Nanobody design against a Campylobacter CobQ/CobB/MinD/ParA domain protein

A phenylalanine at the end of a helix marks this site on the target, a CobQ/CobB/MinD/ParA nucleotide binding domain-containing protein from Campylobacter. Nearby, other helices give way to loops. Nobody measured binding here: all structures and outcomes are computed predictions.

Target sequence: MIITFSHPKGGVGKSLLAFNYSVYCEKRENPIIIDLDGQHSISNFNKLRVAKSSLKPLNIKTFSSIDELANFLNNVSENQKIIIDTGGFDSSFNRVALTFADKIITPVSDNPVELMRLYDFSQILKEISAAAGRELKALIVLNRIHVSLKNNIVKEQFANVDNFIFLKSIVRDRAKIKYSVTDGLSVFDEKKSLKDSKANSELKELFKEINKI

Starting nanobody: QVQLQESGGGLVQAGGSLRLSCTVSGRTRSQLTIGWFRQAAGKGREFVAAMRLGDGITYHTDSVKGRFTISKDSAKNTMYLQMNSLKPEDTAVYYCAHFVNLGGDLSDYIILNWGQGTQVTVSS

In silico complex, binder last:
């Protein structure tokens, strides 16, 4: 199962979700994480995890060429969970990651600049779909949404985009999601007295929805 | 591991026909493509014909269009290249390849596996 986290603008929000998803999957699925991000966000979070905790590190792989990435993805066992955190908007690495993906997870906020670029992402998915001979759809996750805001405006704006599927789960703008990674922790790793129960519940709901589809 | 084994090459007179076979073993993916490349002496490998595994859409380079046909026998896990009206310029080593098609018109691709190659020689 290959799960690719991708969005039209690079950023920490996508990598924060991919990191938390990787920790969520770790015990049951023993995932391999592929860090294609230009800032190496998940790799850096994992370095902090090693330096600041006794928790099991994530199994991270990086690739120096698109040929090596494509060969690795072609040869993985069907039962191996792969989680890919993509880099910049449109690159050969990202297109390989999208081509091989069983599921494409696209976190988006209500930021107008991020939303404008989402139309370009739909076109890239159409191009990859035409080249691969299969339909690629992005599973859109409303992410870093202000706790007091209505969120259906984004869904309505993209209602006529046929290769987007909006997930039911919504992730609010939560301090613990942003700051747990400074200690190499997911929100699931925080001690009971420090846990954000709303962040924990929101991410569990999202990750259960991703696994069911 | 995907493995590719070509057969069916040989010597043929101009205007003749050959059928190349590529037997595929291992796991394939519907988003990937299998096709034929050829390499004439002293030249690079060039695209000949391909089929997308998911929908069976085929591609042919202009110089073989109408003369070469790519087909599949799914029961035998075998891809065929039927080559008709052969010309001396078709003389090459023919390679079966398994690849990622990134560009739609095969303008951009990544080779995952090559076969060992089979020689086709077309005499005048």
């Amino acid at each position: 199962m290959i799960i690719t986290f991708s969005h039209p603008k690079g950023g920490v929000g996508k990598s924060l979700l991919a990191f938390n998803y990787s920790v969520y999957c770790e015990k049951r699925e023993n995932p391999i994480i592929i860090d294609l991000d230009g800032q190496h966000s998940i790799s850096n979070f994992n370095k902090l995890r090693v330096a600041k905790s006794s928790l099991k590190p994530l199994n991270i792989k990086t690739f120096s060429s698109i040929d090596e990435l494509a060969n690795f993805l072609n040869n993985v066992s069907e039962n191996q969970k792969i989680i890919i955190d993509t880099g910049g908007f449109d690159s050969s690495f990202n297109r390989v990651a999208l081509t091989f993906a069983d599921k494409i997870i696209t976190p988006v906020s209500d930021n107008p600049v991020e939303l404008m670029r989402l139309y370009d992402f739909s076109q890239i998915l159409k191009e990859i779909s035409a080249a691969a001979g299969r339909e690629l759809k992005a599973l859109i996750v409303l992410n870093r949404i202000h706790v007091s805001l209505k969120n259906n405006i984004v869904k309505e704006q993209f209602a006529n985009v046929d290769n987007f599927i909006f997930l039911k789960s919504i992730v609010r703008d939560r301090a613990k999601i942003k700051y747990s990674v400074t200690d190499g922790l997911s929100v699931f790793d925080e001690k009971k007295s420090l846990k954000d129960s709303k962040a924990n519940s929101e991410l569990k709901e999202l990750f259960k929805e991703i696994n069911k589809i | 591991q995907v493995q590719l084994q070509e057969s069916g090459g040989g010597l043929v007179q101009a205007g003749g026909s050959l059928r190349l076979s590529c037997t595929v073993s291992g796991r394939t993916r519907s988003q990937l493509t299998i096709g034929w490349f050829r390499q004439a002496a002293g030249k690079g490998r060039e695209f000949v014909a391909a089929m997308r595994l998911g929908d069976g859409i085929t591609y042919h380079t202009d110089s073989v269009k109408g003369r070469f046909t790519i087909s599949k026998d799914s029961a035998k896990n075998t891809m065929y290249l039927q080559m008709n009206s052969l010309k001396p310029e078709d003389t090459a080593v023919y390679y079966c390849a398994h690849f990622v098609n990134l560009g739609g018109d095969l303008s951009d691709y990544i080779i995952l596996n090559w076969g060992q190659g089979t020689q086709v020689t077309v005499s005048s």

Numbering runs sequentially along each chain and follows no antibody scheme. All substitutions are in the binder. Each candidate is built on and compared with the current lead, initially the starting nanobody.

Predicted binding after G to S at position 54 and I to V at position 110 is improved. In CDR2, S54 hydrogen bonds to the backbone of target A132 and G133, where glycine has no stable contact. In CDR3, valine keeps isoleucine's packing against target I66 and D67 but lets go of A70. The new bonds may explain the gain, though neither substitution is tested alone. Both carry forward.

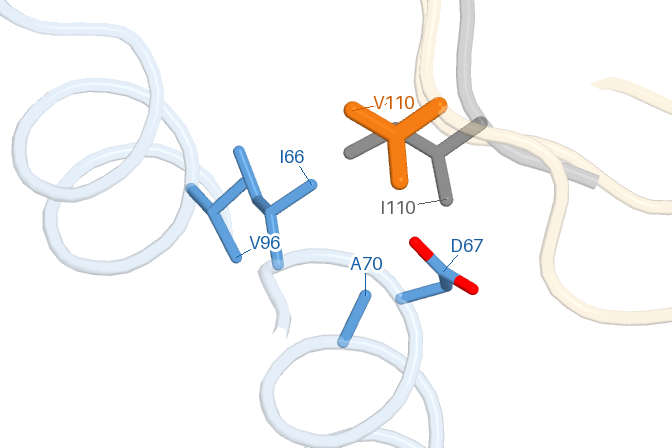
I to V at position 110, old side chain gray and new orange, with target I66, D67, A70 and V96 in blue. Throughout, dashed lines are the polar contacts of just the one model drawn; the text follows the consensus of the predictions, so the two can differ.

Introducing R to Y at positions 27 and 29 is predicted to lower binding sharply. In CDR1, R27 gives up a salt bridge to target E78 and hydrogen bonds to N74 and V76. Binder R29 bonds to the target backbone at L73, N74 and V76, whereas tyrosine bonds only to L73. Lost charge and hydrogen bond donors are plausible causes, and the lead stays.

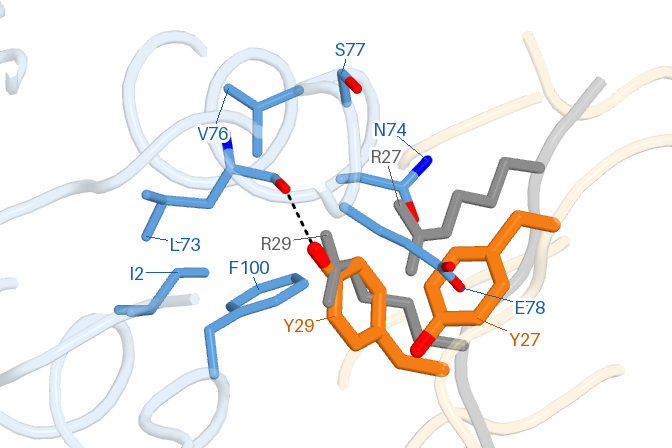
R to Y at positions 27 and 29, with target L73, N74, V76 and E78.

The candidate with R to V at position 27, S to V at 30, L to Q at 32 and G to P at 103 is modelled as a much worse binder. Binder V30 gains packing against target F100, and P103 against target E127, I128 and A131. However, position 27 loses its polar contacts and position 32 leaves F100. These losses may outweigh the gains, and nothing is kept.

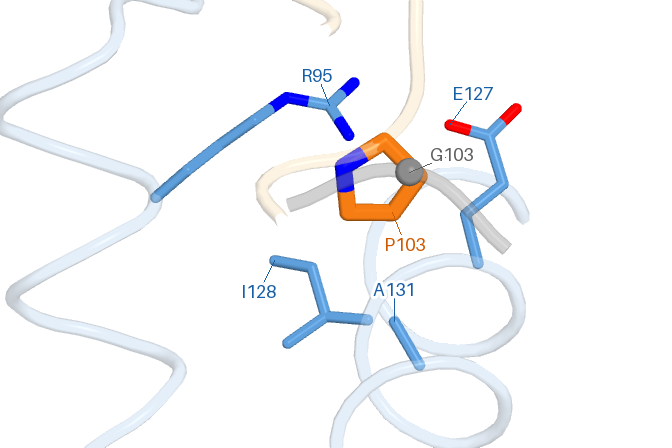
G to P at position 103, with target R95, E127, I128 and A131.

For L to F at position 32, N to A at 101, G to L at 104 and D to L at 108, computed binding shows a gain over the current lead. Binder F32 covers target T99 as well as F100, and L104 lies against target E127, A130 and A131, a patch glycine hardly reaches. Binder A101 and L108 only graze the surface, while R29 gains a salt bridge to target D102. Burying more nonpolar surface may help, but the credit belongs to the set, which carries forward.

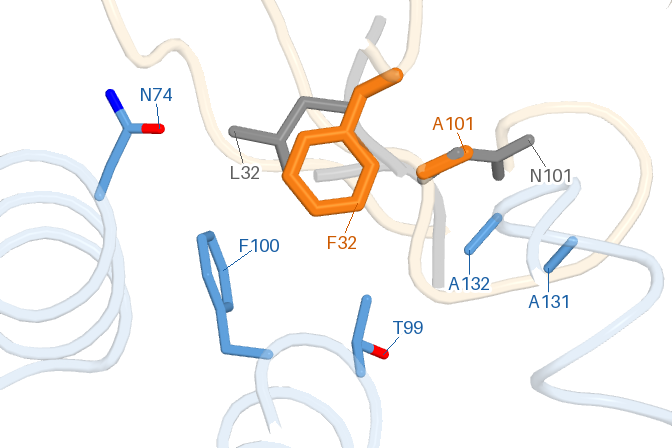
L to F at position 32 and N to A at 101, with target T99, F100, A131 and A132.

Per the model, R to N at position 52 probably lowers affinity. Arginine bonds to the backbone of target A130 and A131 and rests on G133. Asparagine bonds to A131 and A132 and loses that packing. A long, positive side chain seems better suited to the carbonyls at this helix end, and R52 stays.

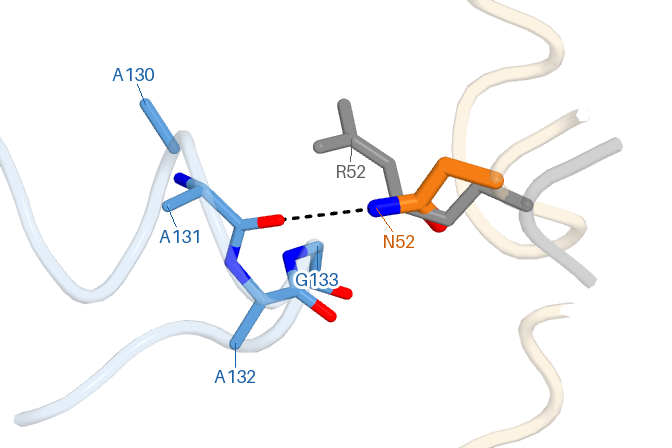
R to N at position 52, with target A130 through G133.

Predicted binding after S to Y at position 30 is improved. Serine barely reaches the target, while tyrosine lies against target F100 and R134 and hydrogen bonds to D102 and R134. Its ring and hydroxyl appear to suit this partly aromatic, partly charged patch. This candidate becomes the current lead.

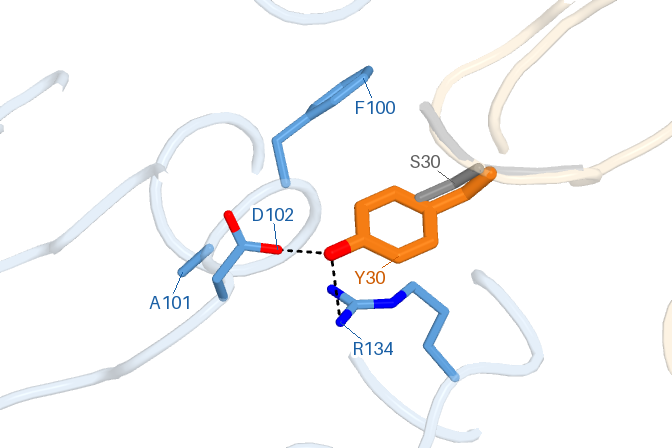
S to Y at position 30, with target F100, D102 and R134.

Introducing A to P at position 101 and G to S at 103 is expected to leave binding intact. Proline settles against target A131, which alanine only brushes, and serine stays as peripheral as glycine. Small gains and losses elsewhere may cancel. Neither substitution is kept.

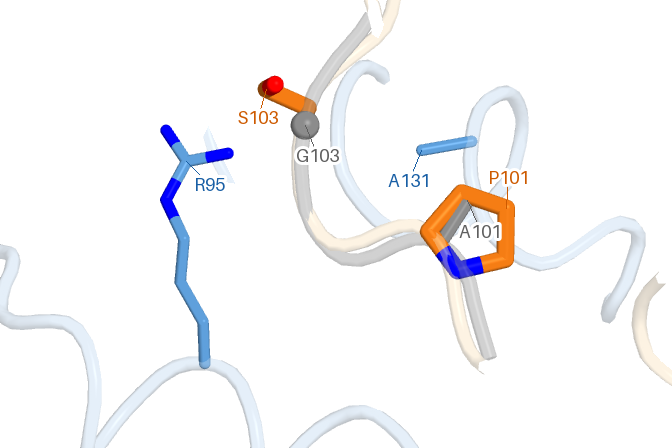
A to P at position 101 and G to S at 103, with target R95 and A131.

L to P at position 104 is modelled as a roughly neutral change. Proline keeps the contact with target E127 but loses A130 and A131. Binder A101 now rests against target A131, perhaps compensating. The lead retains leucine.

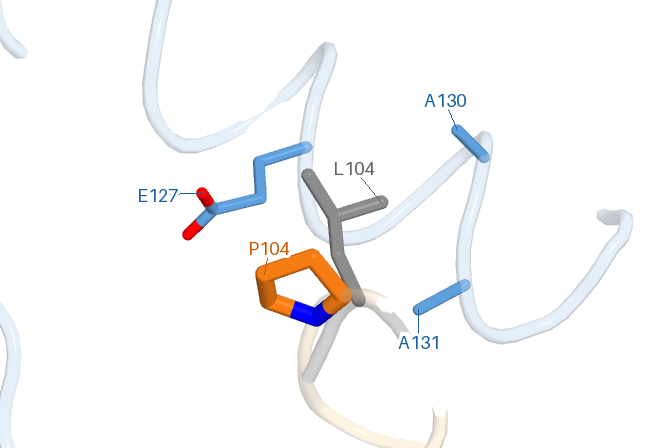
L to P at position 104, with target E127, A130 and A131.

For R to P at position 29 and G to A at 103, computed binding shows a loss relative to the current lead. Arginine pairs with target D102 and bonds to the backbone of L73, V76 and S77. Proline can do neither and only skims target E78. Contacts at position 103 hardly change, so the missing arginine is the likelier cause. Both substitutions are dropped.

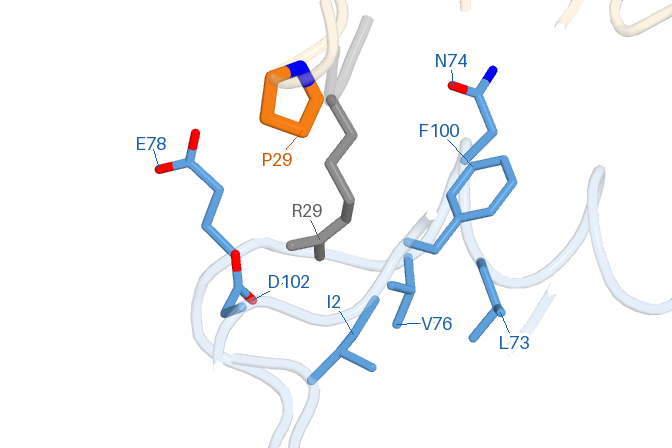
R to P at position 29, with target L73, V76, E78 and D102.

Per the model, combining R to K at position 52, L to T at 102, L to I at 104 and I to T at 111 probably lowers affinity. Lysine keeps the bond to target A130 but not A131. The smaller, polar T102 loses leucine's packing against target V96 and T99. Binder I104 bonds to target E127 but leaves A130 and A131, and T111 loses a backbone bond to target N71. No single cause is isolated, and the lead stands.

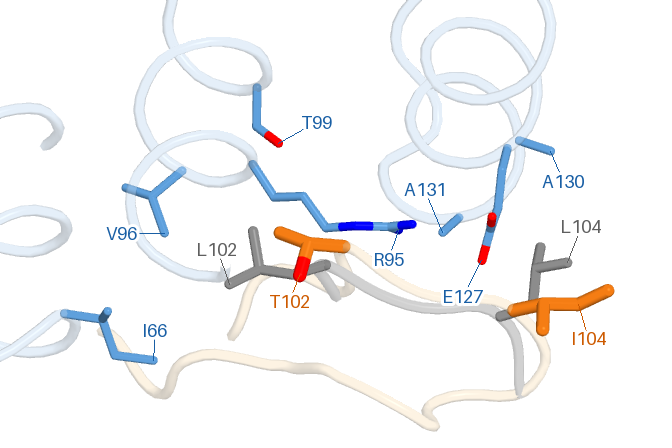
L to T at position 102 and L to I at 104, with target R95, V96, T99 and E127.

Predicted binding after R to Y at position 52 is reduced. Tyrosine only grazes target A130 and A131, losing arginine's backbone bonds, and binder S54 loses its bond to target G133. Bulk apparently cannot replace arginine's charge and donors, so R52 remains.

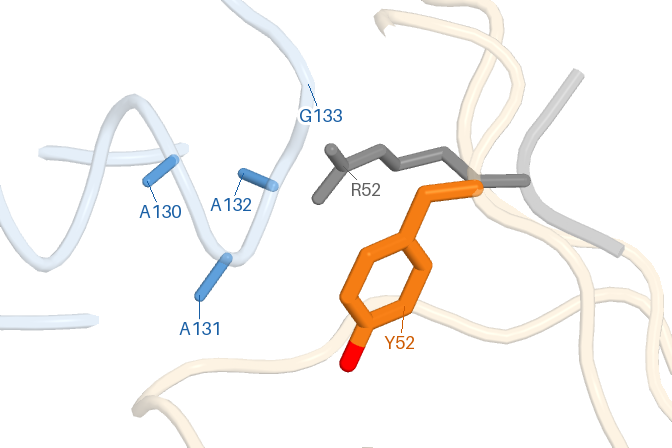
R to Y at position 52, with target A130 through G133.

Introducing R to H at position 52, S to R at 54, V to I at 100 and L to K at 104 is predicted to lower binding. Histidine keeps the bond to target A131 but not A130, R54 loses serine's bond to target G133, and K104 gives up leucine's packing. Binder I100 meets target F100 as valine does. A looser hold on the helix end may be responsible, and none is kept.

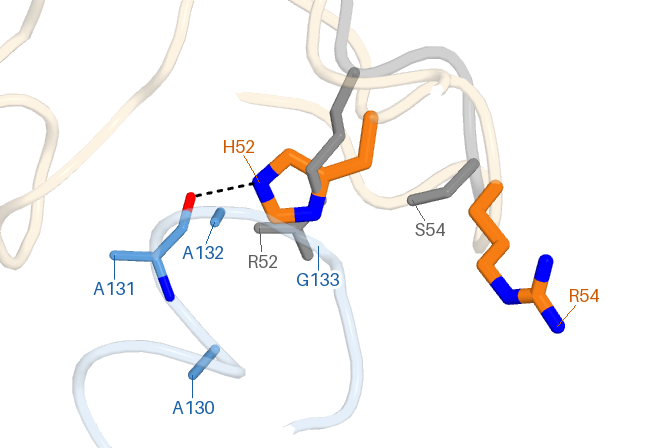
R to H at position 52 and S to R at 54, with target A130 through G133.

The candidate with T to H at position 28, R to F at 29, V to R at 110 and L to T at 112 is modelled as a much worse binder and is dropped. Its placement is too uncertain for new contacts to explain the result. In the lead, these positions supply the salt bridge to target D102, a hydrogen bond to N74 and packing along I66, D67 and A70.

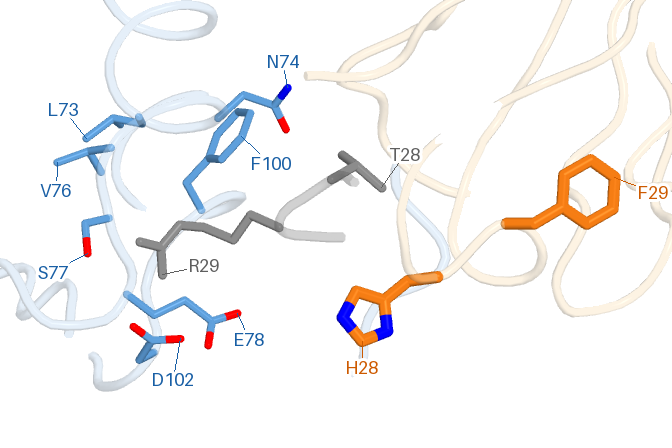
T to H at position 28 and R to F at 29, laid onto the earlier design's pose, with target N74, E78, F100 and D102.

For T to A at position 28 and Y to N at 30, computed binding is about level with the current lead, which stays. Alanine loses threonine's bond to target N74. Asparagine loses the ring packing and the bond to target D102 but still bonds to R134, suggesting that this polar contact may supply much of tyrosine's benefit.

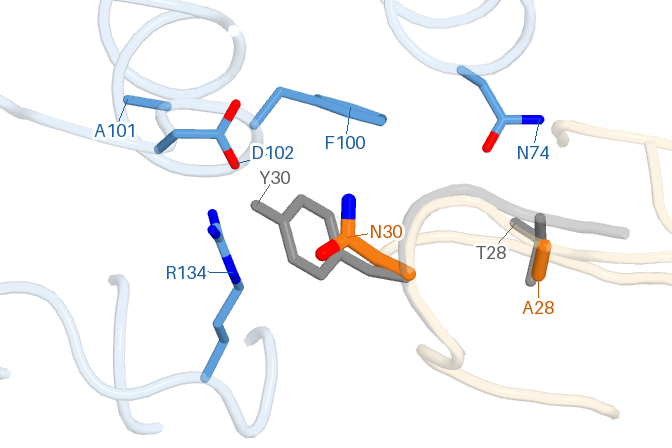
T to A at position 28 and Y to N at 30, with target N74, F100, D102 and R134.

Per the model, combining T to A at position 28, I to V at 57, A to P at 101 and G to S at 103 probably does not alter affinity. The bond to target N74 disappears again, and proline again meets target A131. Position 57 has no lasting contact either way, and 103 stays marginal. These positions seem tolerant of such changes, and the lead is unchanged.

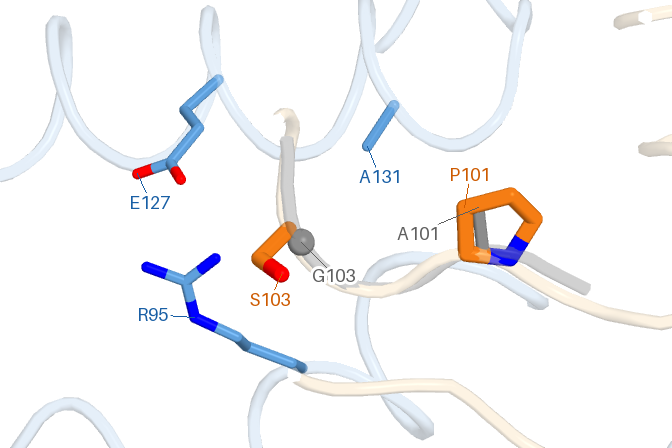
A to P at position 101 and G to S at 103, with target R95, E127 and A131.

Introducing R to G at position 29 and Y to W at 30 is predicted to lower binding sharply. Neither new residue holds a stable contact, so their predecessors' bonds to target D102, R134 and the backbone around V76 vanish. Binder T28 and F32 also lose contacts, suggesting that CDR1 pulls away. Both substitutions are dropped.

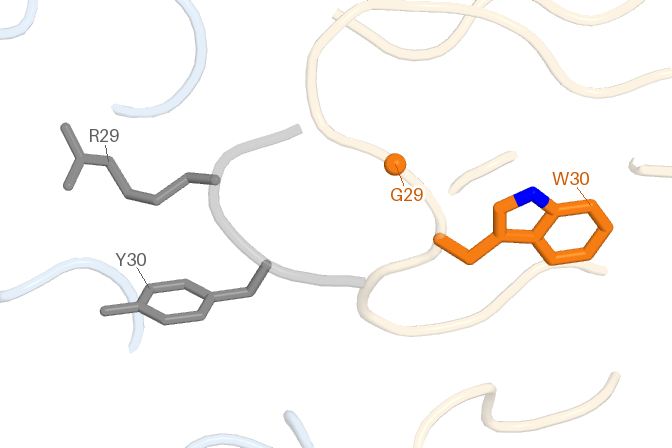
R to G at position 29 and Y to W at 30, with the old binder laid onto the new pose and no target residue close enough to draw.

The best design is the lead that emerges from S to Y at position 30. It differs from the start by Y30, F32, S54, A101, L104, L108 and V110, and is predicted to bind far better, with a confidently modelled interface.

Final nanobody: QVQLQESGGGLVQAGGSLRLSCTVSGRTRYQFTIGWFRQAAGKGREFVAAMRLSDGITYHTDSVKGRFTISKDSAKNTMYLQMNSLKPEDTAVYYCAHFVALGLDLSLYVILNWGQGTQVTVSS

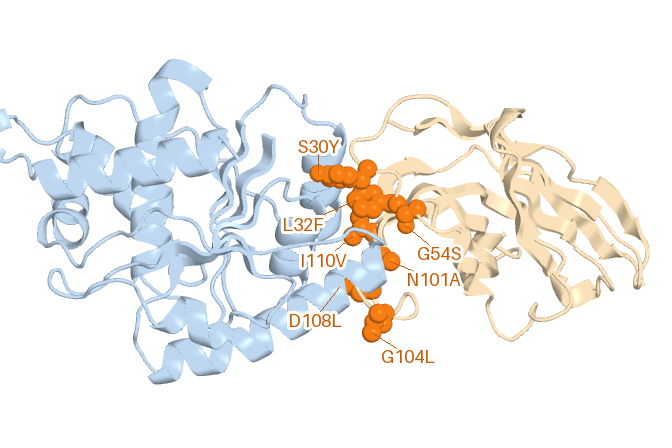
The final complex, target pale blue and binder pale orange, with side chains that differ from the start as orange spheres.

The predictions favor arginine at binder positions 29 and 52, where it donates hydrogen bonds to the target backbone at helix ends, with R29 also pairing with target D102. They favor a side chain at 30 that can hydrogen bond to target R134, such as tyrosine or asparagine, and a small donor at 54. Nonpolar residues complete the interface: 32 and 100 against target F100, 102 against target V96 and T99, 104 near target E127, and 110 and 112 along the target helix bearing A70. Support for serine at 54 and for these nonpolar residues comes mainly from contacts and combined substitutions. Positions 28, 57, 101 and 103 look more forgiving, and 104 accepts proline. The predictions argue against replacing either arginine and, less certainly, against putting polar or charged side chains at the nonpolar contacts.